The target is a bacterial HicB family antitoxin from a type II toxin-antitoxin system.

Target sequence: MNTMTYNGYHARIEFDAEDEVFFGKIAGISDVIGFHGDSVAELKKAFHEAVDDYLETCRKIGKEPQRPYSGKMMFRVAPEVHRRAALAAELSGKSLNQWAEEVLEEAADHFAEARLSA

Starting minibinder sequence: MRLLDSEFLSEDGKHLLWRLWVRDVAGEEHTHLVNLAGKTGFRKEGHEDASDEYQRQVNLVVTRFFRRLFQ

This is the structural model for those sequences.
């Protein structure tokens, strides 16, 4: 993934040729937060400040800040698949969550490497 | 999308609250409450369920407006 990231947030960036400015928004949440800069360095600084301001504002008003990719996932799988995963985790000395995270990470890494080699 | 008018509403620390009136490509007029944070960032209220393209156009209008405030 080739995006700006900061504190778990991601930015979508565009360039406005008329005013020669980069502008962006925080992706993956429904709250609307934008920022802009005249250079990549200024844009990155603006992005970081927008995230920090969002989190501080949420804290002050008692709002739970929205986050993309929370790390909480739910799967519906066949019961046999569930049983085999649970057994594999147990035999590996891991919780089901730990086992699943390693499997997902490895599969995601392998997928990205295959596409880059294509 | 075109900015029709703007109104400064209040200041709270580094945050400046503005109301903006815009006209979209279909000719419909809308208002947005925009809370500027510093000189380069903002948080917007309203139309959270609007399309990605609408939100992009609003972001561009807001960006252009706020740049002119600090030039």
């Amino acid at each position: 993934m080739n995006t700006m990231t900061y504190n778990g947030y991601h930015a979508r960036i565009e360039f406005d040729a008329e005013d020669e400015v980069f502008f962006g928004k925080i992706a993956g949440i429904s709250d609307v937060i934008g920022f802009h800069g005249d250079s990549v360095a200024e844009l990155k600084k603006a992005f970081h400040e927008a995230v920090d301001d969002y989190l501080e504002t949420c804290r002050k008003i008692g709002k739970e800040p929205q986050r993309p990719y929370s790390g909480k996932m739910m799967f519906r799988v066949a019961p046999e698949v569930h049983r085999r995963a649970a057994l594999a985790a147990e035999l590996s000395g891991k919780s089901l969550n730990q086992w699943a995270e390693e499997v997902l990470e490895e599969a995601a890494d392998h997928f990205a490497e295959a596409r880059l080699s294509a | 999308m075109r900015l029709l008018d703007s109104e400064f509403l209040s200041e709270d620390g580094k945050h400046l609250l503005w109301r903006l009136w815009v006209r979209d490509v279909a000719g419909e007029e809308h208002t947005h409450l925009v809370n500027l944070a510093g000189k380069t960032g903002f948080r917007k209220e309203g139309h959270e369920d609007a399309s990605d393209e609408y939100q992009r156009q609003v972001n561009l209008v807001v960006t252009r407006f706020f740049r002119r405030l600090f030039q």

All structures and binding effects described here are computed predictions rather than measurements.

Does K44I, in the binder's fourth strand, reduce binding to the target?

Result: No, it increases predicted binding. Both lysine and isoleucine make a backbone hydrogen bond with target Val32, so the contacts do not explain the gain. A β-branched, hydrophobic side chain may better suit a strand lying beside valine. This mutant becomes the parent sequence, the best so far, on which the next swap is made.

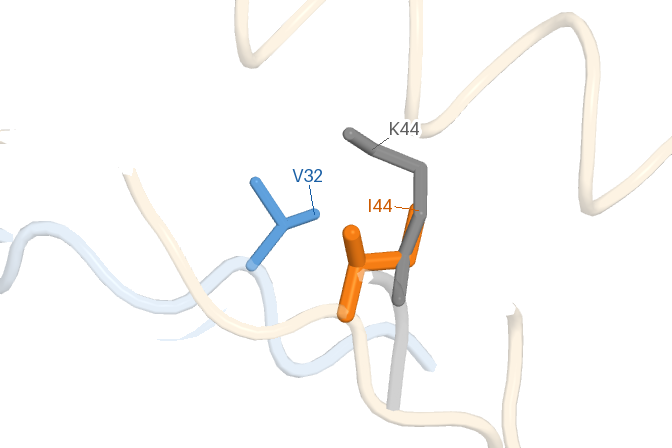
K44I beside target Val32, with the old side chain gray, the new one orange and target residues blue. The close-ups each come from a single predicted structure, whose polar contacts are dashed; a bond that most other predictions lack is treated as absent in the text.

Does D52S, in the binder's helix, compromise recognition of the target?

Result: No, predicted recognition is about the same. Aspartate and serine both only graze target Arg12, and binder Lys39 loses a backbone hydrogen bond to target His36 at no evident cost. The parent sequence keeps Asp52.

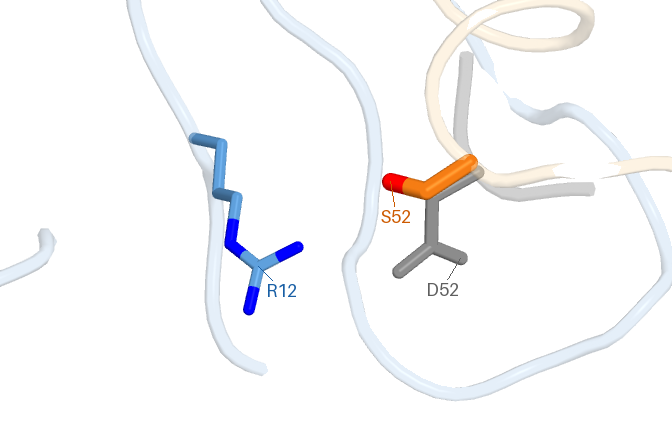
D52S with target Arg12.

What does K14R, in a binder loop, do to affinity for the target?

Result: It leaves predicted affinity essentially unchanged. Arginine makes the same salt bridge to target Asp53 as lysine, suggesting that either positive side chain serves. Lys14 stays.

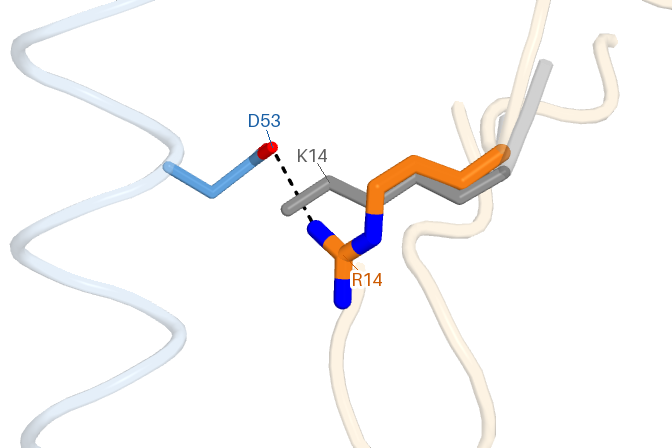
K14R with target Asp53.

Is R43K, in the binder's fourth strand, a gain, a loss or neutral for binding?

Result: A predicted gain. Arginine rests against target Tyr54, whereas lysine lies against target Asp31 and Ile33 and forms a salt bridge with Asp31. Both sit near the like charge of target Lys63, but the new pairing plausibly helps offset it. Elsewhere, binder Arg64 and Arg67 gain contacts with target Asp19, while binder Gly46 and Gln55 lose contacts along target Ser30 to Val32. R43K joins the parent sequence.

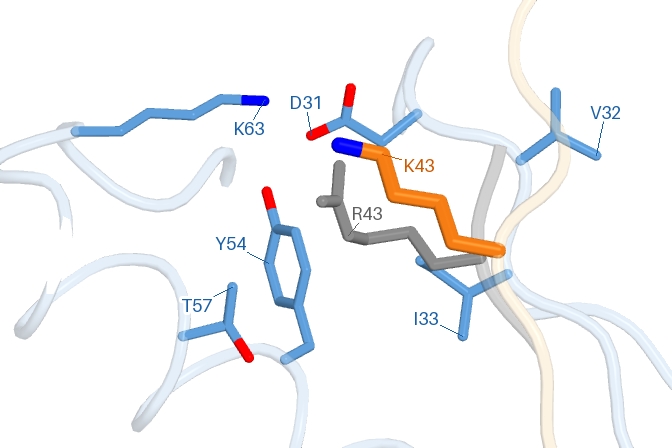
R43K with target Asp31, Ile33, Tyr54 and Lys63.

Would you expect R68E, near the end of the binder's helix, to destabilise the complex?

Result: Yes, the complex is predicted to be less stable. Arginine forms a salt bridge with target Asp19, while glutamate finds no lasting partner. Placing a negative charge near the target's acidic Glu18 and Asp19 probably causes repulsion. The swap is dropped.

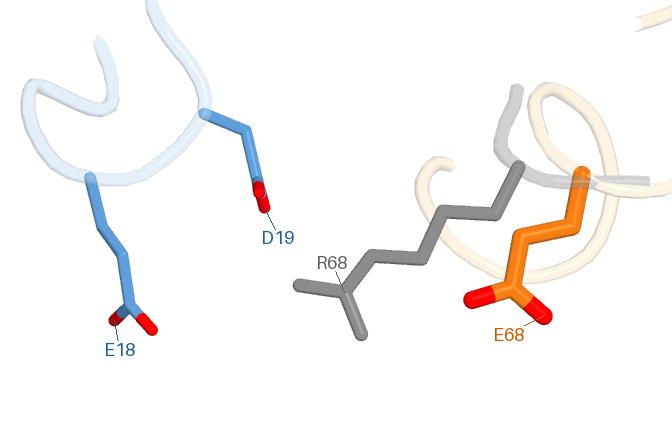
R68E with target Glu18 and Asp19.

Does F42E, in the binder's fourth strand, reduce binding to the target?

Result: Yes, it greatly reduces predicted binding. Phenylalanine covers target Gly34, and their backbones share a hydrogen bond. Glutamate loses both interactions and touches target Ile33 instead, while the backbone pairing with target His36 shifts from binder Thr40 to Lys39. Glycine's lack of a side chain likely leaves room for a flat ring, and a charge there appears to upset the strand pairing. The parent sequence keeps Phe42.

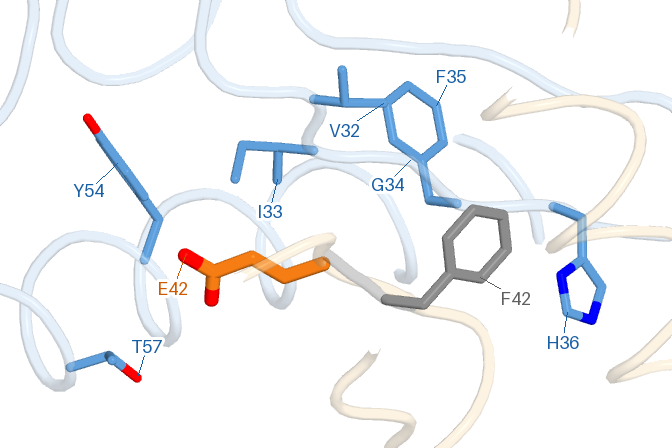
F42E with target Val32 through His36, Tyr54 and Thr57.

Does I44V, in the same binder strand, compromise recognition of the target?

Result: Yes, predicted recognition is compromised. Valine keeps the backbone hydrogen bond with target Val32 but lacks the close packing that isoleucine shows in the current parent sequence. Binder Arg64 and Arg67 also lose contacts with target Asp19. Since both side chains are β-branched, isoleucine's extra carbon may be what matters. Ile44 stays.

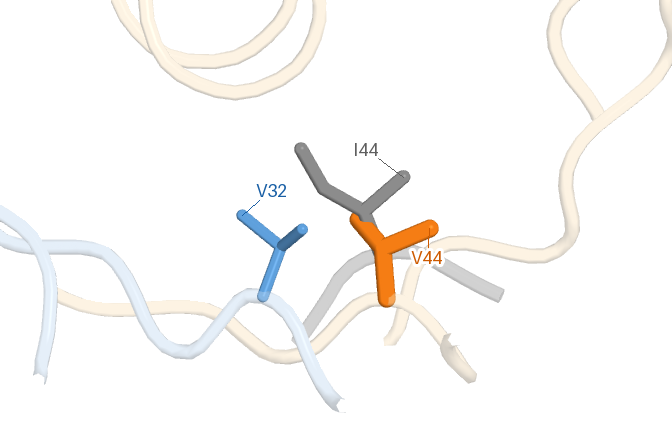
I44V with target Val32.

What does R67V, in the binder's helix, do to affinity for the target?

Result: It leaves computed affinity about where it was. Valine gives up arginine's salt bridge with target Asp38 and its hydrogen bond to the backbone of target Asp19, but still sits against target Val21 and His36. That packing may be enough, or a new salt bridge from binder Arg68 to target Glu18 may compensate. The swap is not kept.

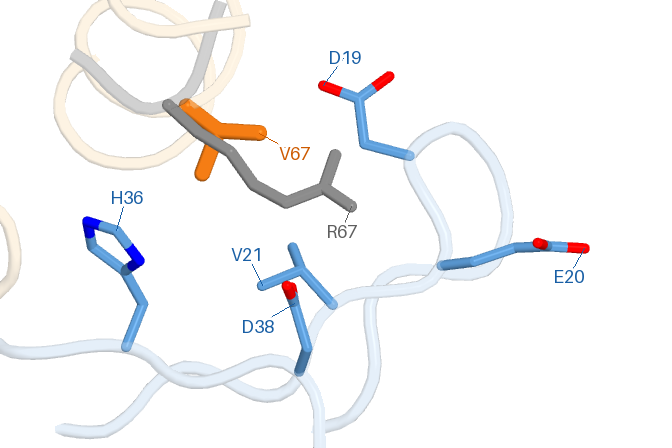
R67V with target Asp19, Val21, His36 and Asp38.

Is H47A, in a binder loop, a gain, a loss or neutral for binding?

Result: A modelled gain. Histidine has no consistent contact with the target, and alanine only brushes target Val32. The benefit may be indirect, with a smaller side chain letting its neighbours settle: binder Gln55 now meets target Val32, and binder Glu48 meets target Ser30, although it also nears the like charge of target Asp31. H47A joins the parent sequence.

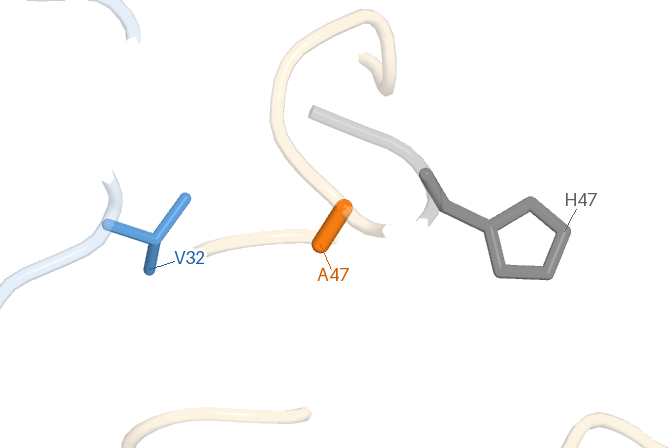
H47A with target Val32.

Would you expect D52E, in the binder's helix, to destabilise the complex?

Result: No, predicted stability stays much the same. The longer glutamate reaches target Arg12 to form a salt bridge that aspartate lacks, while binder Gln55 loses touch with target Lys25. Salt bridges open to water often add little, which may be the case here. Asp52 stays.

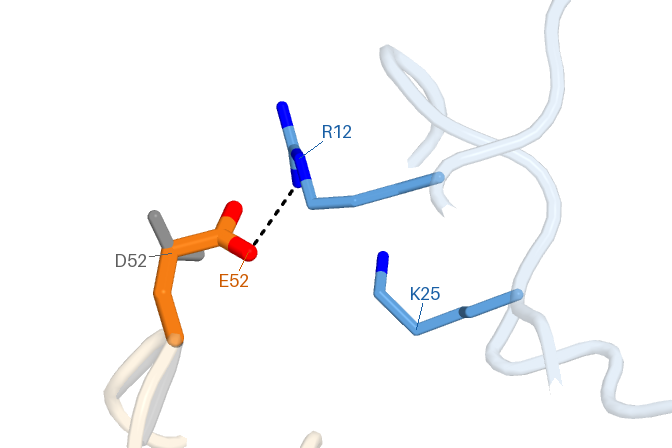
D52E with target Arg12 and Lys25.

Does L16I, in the binder's second strand, reduce binding to the target?

Result: No, predicted binding holds. Neither side chain engages the target consistently, and the salt bridge from binder Arg68 to target Glu18 disappears without apparent penalty. The parent sequence is unchanged.

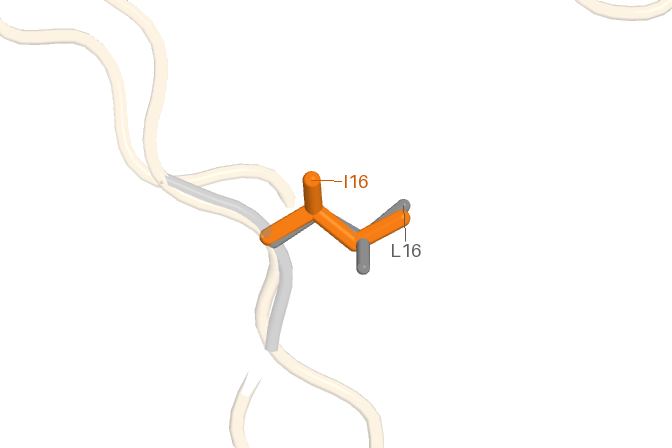
L16I, with no target residue near enough to draw.

Does R64K, in the binder's helix, compromise recognition of the target?

Result: No, modelled recognition is essentially unaffected. Lysine preserves the salt bridges with target Asp16 and Glu18 and the contact with target Asp19, so this acidic patch seems to accept either positive residue. Arg64 stays.

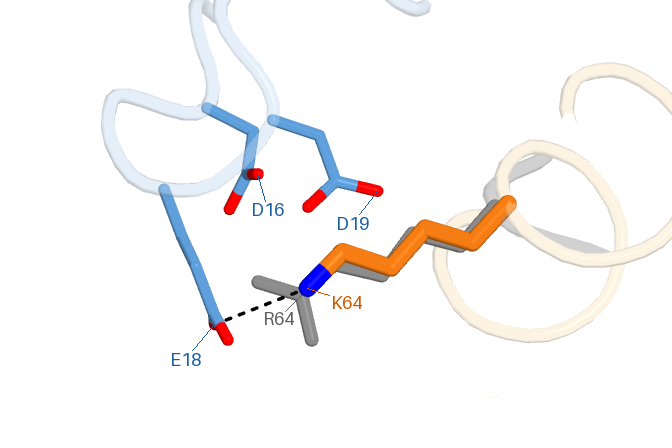
R64K with target Asp16, Glu18 and Asp19.

What does Q55M, in the binder's helix, do to affinity for the target?

Result: It lowers predicted affinity sharply. Glutamine lies against target Lys25 and Val32, while methionine retains only Val32. Binder Glu48 also leaves target Ser30, and binder Arg68 loses its bridge to target Glu18. A polar amide may suit this site better, but the contacts do not explain so large a drop, since the Lys25 and Glu18 contacts each vanish harmlessly in earlier mutants. The swap is dropped.

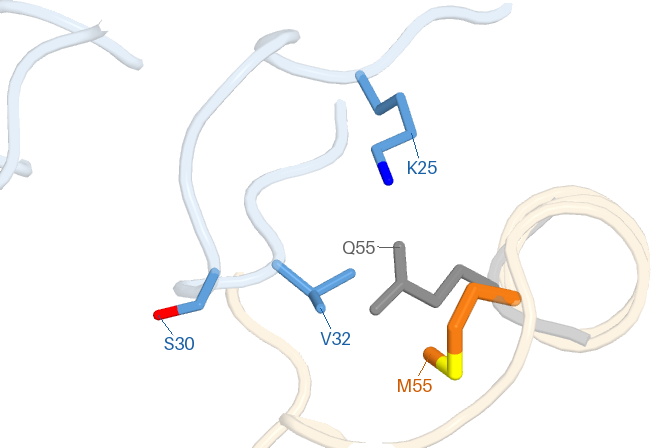
Q55M with target Lys25, Ser30 and Val32.

Is V25N, in a binder loop, a gain, a loss or neutral for binding?

Result: Neutral, by prediction. Neither valine nor asparagine makes a lasting contact with the target, which probably explains why the change in polarity matters little. The parent sequence keeps Val25.

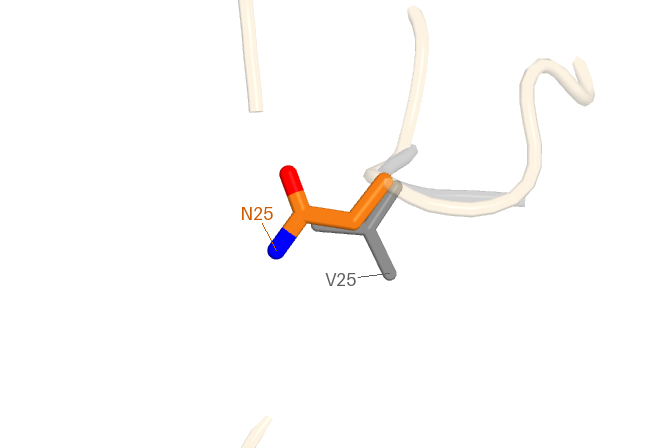
V25N, with no target residue near enough to draw.

Would you expect R68Y, near the end of the binder's helix, to destabilise the complex?

Result: No, computed stability is about the same. Tyrosine loses arginine's salt bridges with target Glu18 and Asp19 and finds no steady replacement, though binder Arg64 picks up a bridge to Asp19. This suggests that R68E suffers more from its negative charge than from the missing arginine. Arg68 stays.

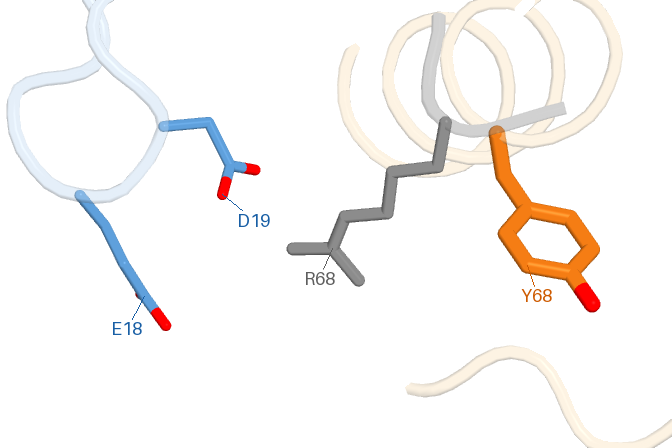
R68Y with target Glu18 and Asp19.

Does H15N, in the binder's second strand, reduce binding to the target?

Result: Yes, it reduces predicted binding. Histidine leans on target Asp53 and hydrogen bonds to it, while asparagine holds neither contact, perhaps because it is too short. The parent sequence keeps His15.

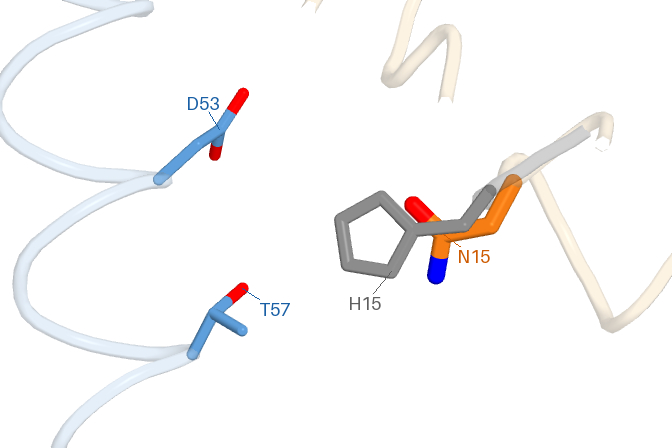
H15N with target Asp53 and Thr57.

Which mutant comes out best overall?

It is R43K/K44I/H47A, which is predicted to bind far better than the starting design and has a confidently modelled interface.

Final sequence: MRLLDSEFLSEDGKHLLWRLWVRDVAGEEHTHLVNLAGKTGFKIEGAEDASDEYQRQVNLVVTRFFRRLFQ

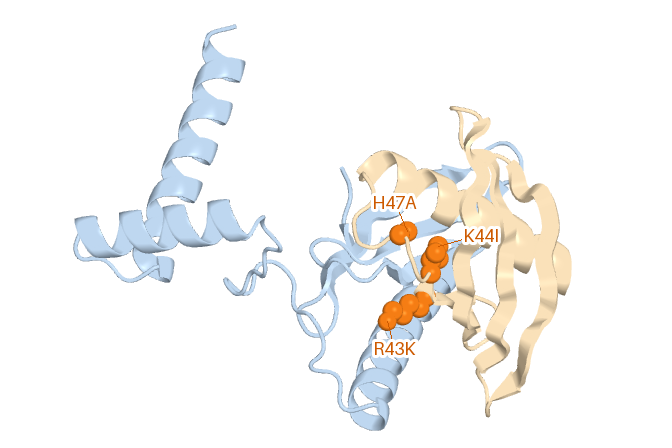
The final complex, with the target pale blue, the binder pale orange and the R43K/K44I/H47A side chains as orange spheres.

What does this target want from a binder?

The predictions favor a binder strand whose Thr40, Phe42 and Ile44 pair backbone to backbone with target His36, Gly34 and Val32. Among the residues tried, they prefer an aromatic ring at binder position 42, lysine at 43 to meet target Asp31, isoleucine at 44 and a small alanine at loop position 47.

Along the binder's helix, they favor glutamine at 55 and accept either arginine or lysine at 64, facing the target's acidic patch. Binder Arg56 pairs with target Glu14, and binder Leu60 and Thr63 cover target Phe23, though no swap tests them. Target Asp53 is well served by binder His15 and a positive residue at 14.

Binder positions 16, 25, 52 and 67 tolerate the swaps tried. The predictions argue against glutamate at binder position 42 or 68, methionine at 55, valine at 44 and asparagine at 15.